Fitting a helical minibinder to a potassium transporter subunit

How do we get helices to grip a sheet? This site offers strands bearing aliphatic and aromatic side chains, along with charged groups and exposed backbone, so a binder must cover the greasy surface without stranding the polar atoms. Our target is a K+ transporter subunit from Bacillales, peripherally bound to the cytoplasmic membrane, and the sequence may represent just one domain.

Target sequence: MQKSYAVFGLGQFGGSLVKAFHAKGAEVLGIDKSEEKVNEYSTYATYTICANAVDEKTLKQIGIRNIDHAFVSFGDDIEASILTSLLLIEMGVPKVWTKAQNDYHQKVLHKIGVHRIIHPEKDMAKRIASHITSEKMIDFVELSPNYSIVEIVATKKLDKRSLGDIDVRANFGCNIVGIKRDGHFIIAPSADDMIYENDILIVIGQNKDIETFEKKGD

Starting binder, 91 residues: SEEEEMEKLIKEMAEELYKAMKEMSSVKVIKSAQYFFYLFNKFLEQGGTVEDFVDIVYEKAEEVVEENGDEISEKFMKFIDILVDTVEAMQ

Every complex here is a computed model, and every binding outcome is a prediction rather than a measurement.

At the outset, the binder's second helix lies against target residues including V141, L143 and F185, while its fourth reaches from target I187 across to Y147. A script picks the substitutions, and we compare each variant with the incumbent, the best design so far.

1. We begin with S26A and N68R. Binder S26, in helix 2, rests against target K180 and F185, while N68, in helix 3, has no lasting contact. If both are introduced, predicted binding stays about the same. A26 keeps F185 and lets go of K180, suggesting that the lysine contact is dispensable.

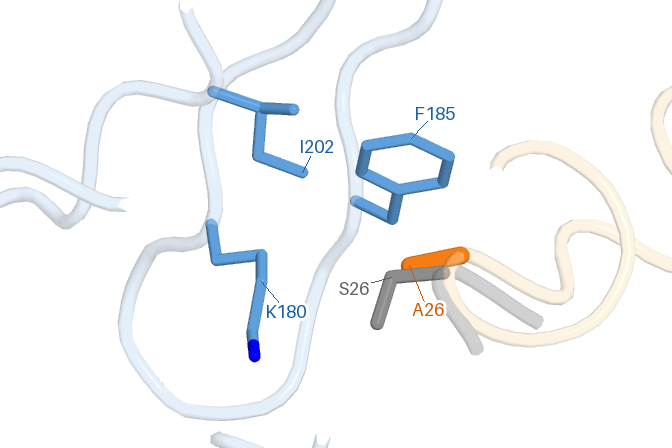
S26A is shown with the old side chain gray, the new one orange, and target K180, F185 and I202 blue. Throughout, dashed lines are the polar contacts of just the one model drawn; the description keeps to bonds found in a majority of the models.

2. We try N68R alone, at that same position off the interface, and binding holds steady, per the model. The arginine finds no stable partner either, which probably explains why the added charge matters so little. The starting design remains the incumbent.

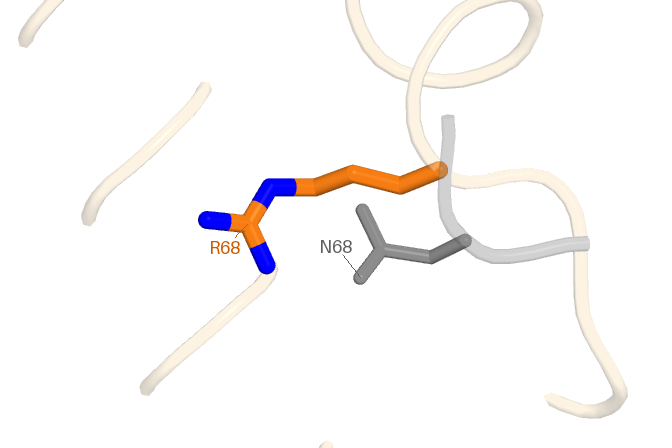
N68R is shown with no target residue near enough to draw.

3. Next, S26N replaces the serine lying against target K180 and F185. When it is applied, binding is expected to weaken. Asparagine keeps F185 and loses K180, but so did alanine, without evident cost. The likelier trouble is fitting a larger polar amide into a spot suited to something small.

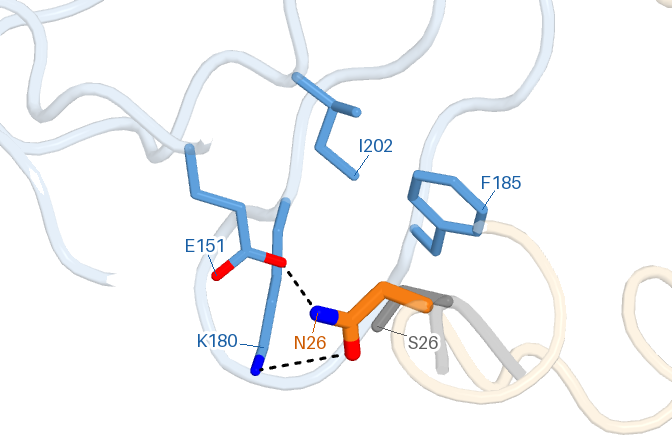
S26N appears with target E151, K180, F185 and I202.

4. Now take Q34L with K78I. Binder Q34 touches target V141, while K78, in helix 4, meets A188 and hydrogen-bonds to the backbone of P189. The predicted verdict is unfavorable. L34 still reaches V141 and I78 still reaches A188, but a hydrocarbon side chain cannot supply the hydrogen bond. That loss may be the cost, though we cannot separate the substitutions.

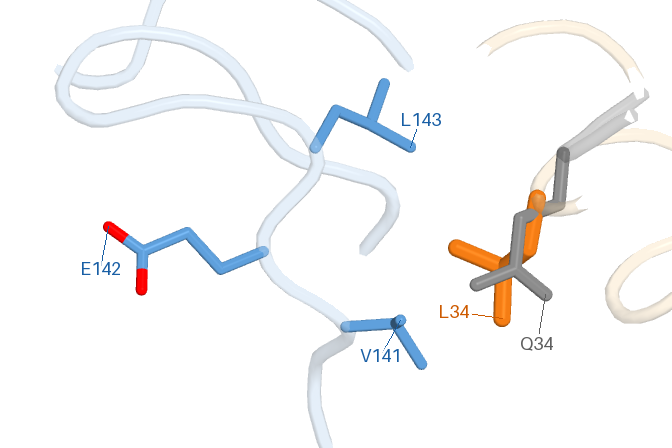
Q34L appears with target V141, E142 and L143.

5. I82T changes a helix 4 residue seated on target N175 and V177. If we introduce it, modeled binding is much the same. Threonine retains both neighbors, plausibly because it shares isoleucine's branched shape and this patch is partly polar. We keep the incumbent.

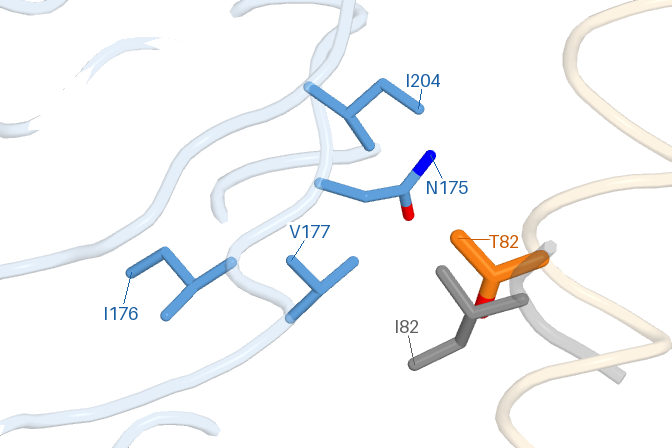
I82T appears with target N175, I176, V177 and I204.

6. We try K42Q and K75L. Binder K42 has no regular partner, whereas K75, in helix 4, hydrogen-bonds to the backbone of target I187. Binding drops, per the model. L75 only grazes I187 and A188, although binder M24 now settles against I187. The missing backbone bond is a reasonable suspect, but K42Q could contribute.

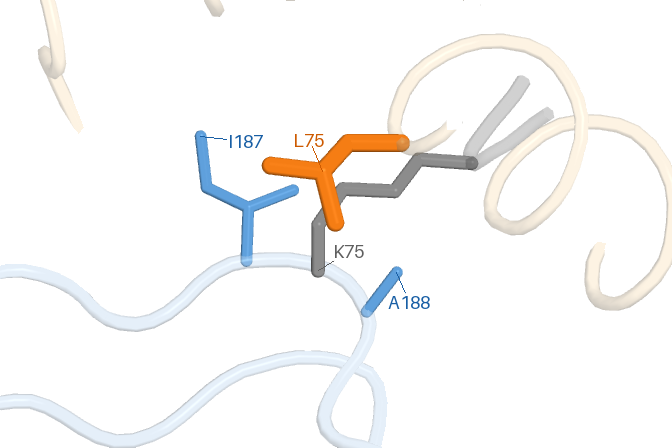
K75L appears with target I187 and A188.

7. K19E and V87A fall in helices 1 and 4, and neither original residue keeps contact with the target. When they are applied, binding is predicted to strengthen, and this variant becomes the incumbent. Neither new residue engages the target consistently, so direct contacts do not explain the gain. Both substitutions carry forward.

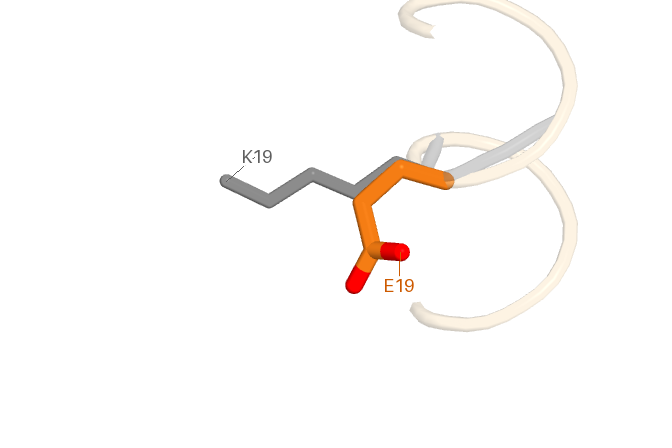
K19E is shown with the old binder laid onto the new pose and no target residue within drawing range.

8. Consider M90F, near the end of helix 4, where methionine leans on target Y147. The computed verdict is strongly unfavorable. Phenylalanine touches S144 as well as Y147, but farther along the helix, binder K75 loses a hydrogen bond to the backbone of target A188. Perhaps a rigid ring shifts the helix where a flexible chain could adapt.

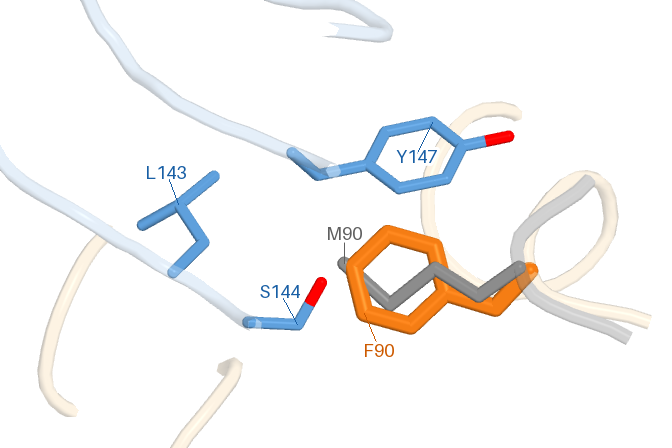
M90F appears with target L143, S144 and Y147.

9. Q34M and F37W both alter helix 2, where Q34 meets target V141 and F37 covers L143 and I204. If they are introduced together, predicted binding weakens sharply. The model cannot place this variant reliably, so we have no new contacts to interpret. Crowding by the larger tryptophan is conceivable, but the methionine may also be responsible.

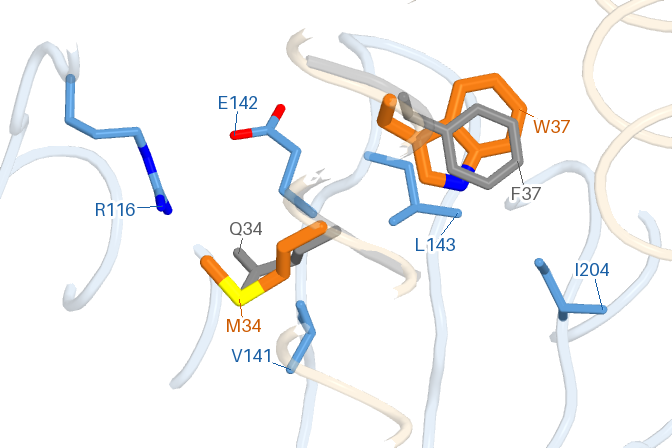
Q34M and F37W are laid onto the earlier design's pose, with target R116, V141, E142, L143 and I204.

10. We try F37I by itself, replacing the ring that spans target L143 and I204. Binding falls in the model. Isoleucine keeps L143 but no longer reaches I204, and binder T86 comes away from target Y147. Phenylalanine's length and flat face seem to let it bridge this hydrophobic patch.

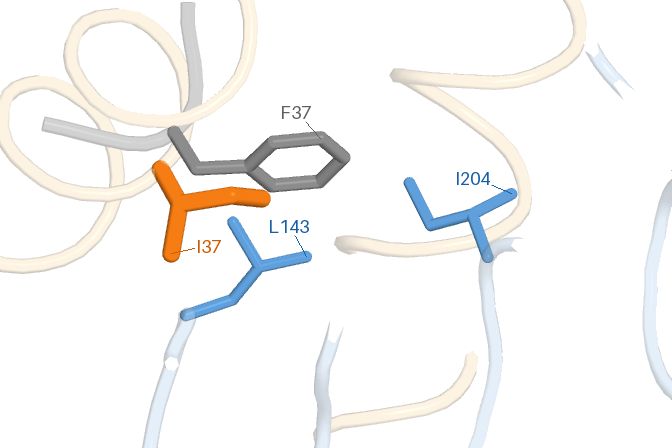
F37I appears with target L143 and I204.

11. Next come M24Q and F79V. In the incumbent, loop residue M24 lies on target I187, and F79, in helix 4, lies on V177. When both are applied, binding is expected to strengthen, giving us a new incumbent. Q24 just brushes F185, and V79 takes up I187. Binder K42 gains contact with target H110, while K75 loses its bond to the A188 backbone. A smaller residue at 79 may let the helix seat differently, though neither substitution earns the credit alone.

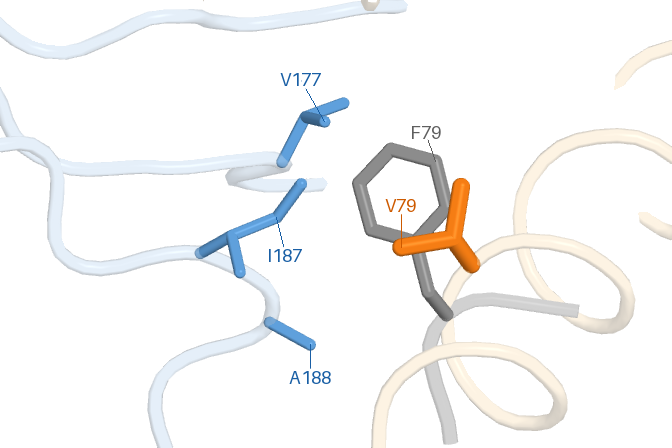
F79V appears with target V177, I187 and A188.

12. Look at K75F with T86V, both in helix 4. K75 hydrogen-bonds to the backbone of target I187 and touches A188, while T86 sits against Y147 and I204. The predicted verdict is heavily unfavorable. V86 preserves its neighbors, but F75 only skims I187 and A188, and binder K42 leaves target H110. As with K75L, removing a donor beside exposed backbone looks costly, although the loss of threonine's hydroxyl may matter too.

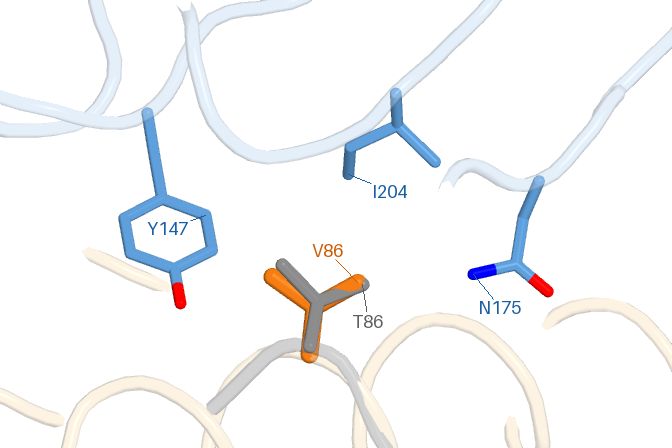
T86V appears with target Y147, N175 and I204.

13. E16R and K31V take us beyond the main patch. Binder E16, in helix 1, forms a salt bridge with target K95, and K31, in helix 2, lightly touches R116. If we introduce both, modeled binding weakens. Neither replacement holds a contact. Binder Y38 loses target H115 and its bond to the V114 backbone, and K42 loses H110, although Q24 gains a bond to the F185 backbone. Reversing the charge opposite a lysine may loosen this whole flank, but K31V could share the blame.

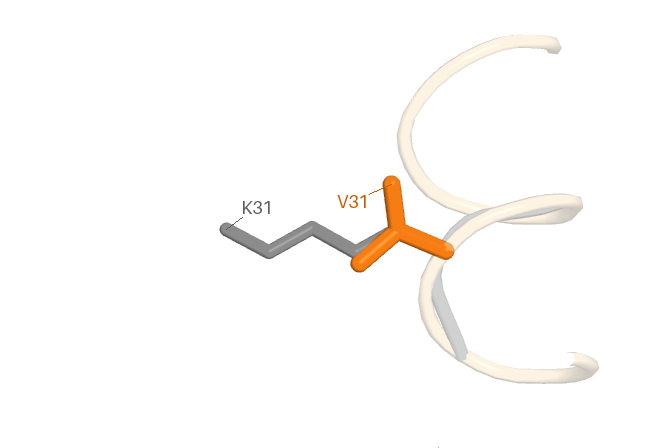
K31V is shown with the old binder laid onto the new pose and no target residue close enough to include.

14. We try M21A, shortening a helix 1 side chain that rests on target I187. Binding rises, per the model, and this variant becomes the incumbent. Alanine scarcely reaches I187, but binder K75 now lies against it and regains the bond to the A188 backbone. Binder D85 adds a hydrogen bond to target N175, giving up close packing with R169 while keeping their salt bridge. Removing bulk apparently leaves helix 4 room to settle.

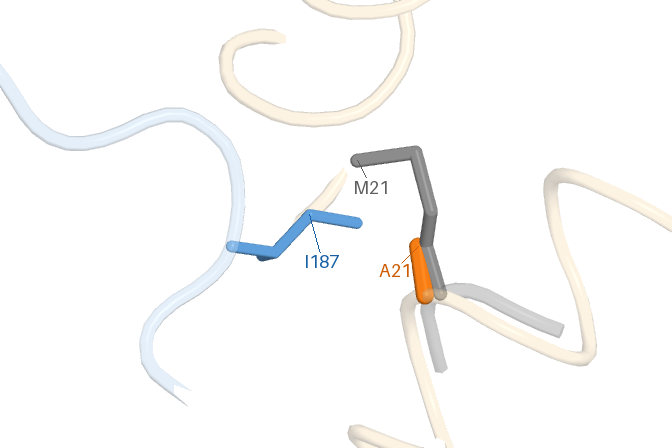
M21A appears with target I187.

15. V29N and M90W change residues that face target aromatics, V29 against F185 and M90 against Y147. When they are applied, predicted binding weakens greatly. N29 stays on F185, and W90 spreads over L143, S144 and Y147. Binder Q34 gains L143, while K75 loses its packing against A188. This echoes M90F and suggests that large rings fit poorly at 90, though a polar amide against F185 may also cost something.

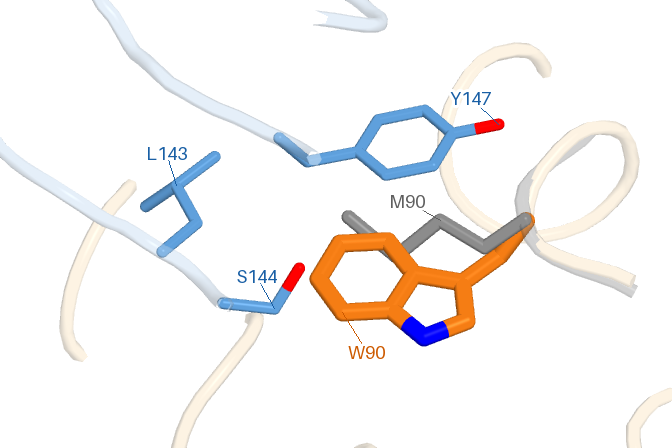
M90W appears with target L143, S144 and Y147, with the old binder laid onto the new pose.

16. Consider D85Q, in helix 4, where aspartate forms a salt bridge with target R169 and a hydrogen bond with N175. The computed verdict is neutral, so the incumbent stands. Glutamine gives up those interactions but hydrogen-bonds to R169. A neutral partner may suffice because water already screens a surface charge pair.

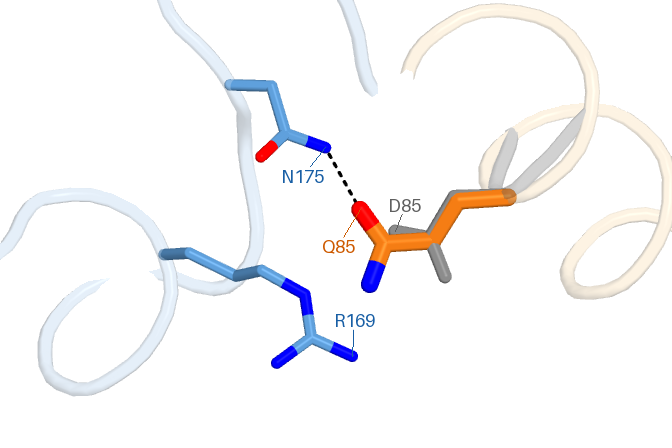
D85Q appears with target R169 and N175, with the old binder laid onto the new pose.

The best design overall is variant 14, which carries K19E, M21A, M24Q, F79V and V87A. It is predicted to bind far better than the start, and its interface is modeled with confidence.

Final sequence: SEEEEMEKLIKEMAEELYEAAKEQSSVKVIKSAQYFFYLFNKFLEQGGTVEDFVDIVYEKAEEVVEENGDEISEKFMKVIDILVDTAEAMQ

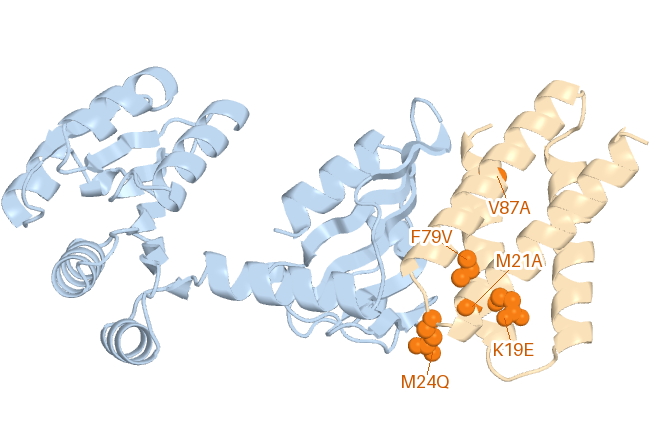
The whole final complex shows the target in pale blue and the binder in pale orange, with side chains that differ from the start as orange spheres.

So what does this target want? Along binder helix 2, the predictions favor hydrophobic cover: V27 on target M137, V29 on F185, and I30 among M137, V141, I149 and I202, with Q34 also resting on V141. Most of these are features of the modeled interface that were never varied alone. The evidence is more direct for phenylalanine at 37, bridging target L143 and I204, and for a small residue at 26, where the final serine also hydrogen-bonds to target E135.

Along helix 4, the predictions favor lysine at 75, able to bond to the target backbone around I187 and A188, and flexible methionine at 90 against Y147. Binder T86 and the backbone of A89 also engage that tyrosine, and K78 rests on target A188. Position 82 accepts isoleucine or threonine, and position 85 accepts aspartate or glutamine opposite target R169.

Near target I187, the models prefer less bulk, with alanine at binder position 21 and, as a pair, glutamine at 24 and valine at 79. They argue against asparagine at 26, isoleucine at 37 and large aromatics at 90. More tentatively, since these came with other substitutions, they discourage tryptophan at 37, a positive charge at 16, and hydrophobic replacements for the lysines at 75 and 78.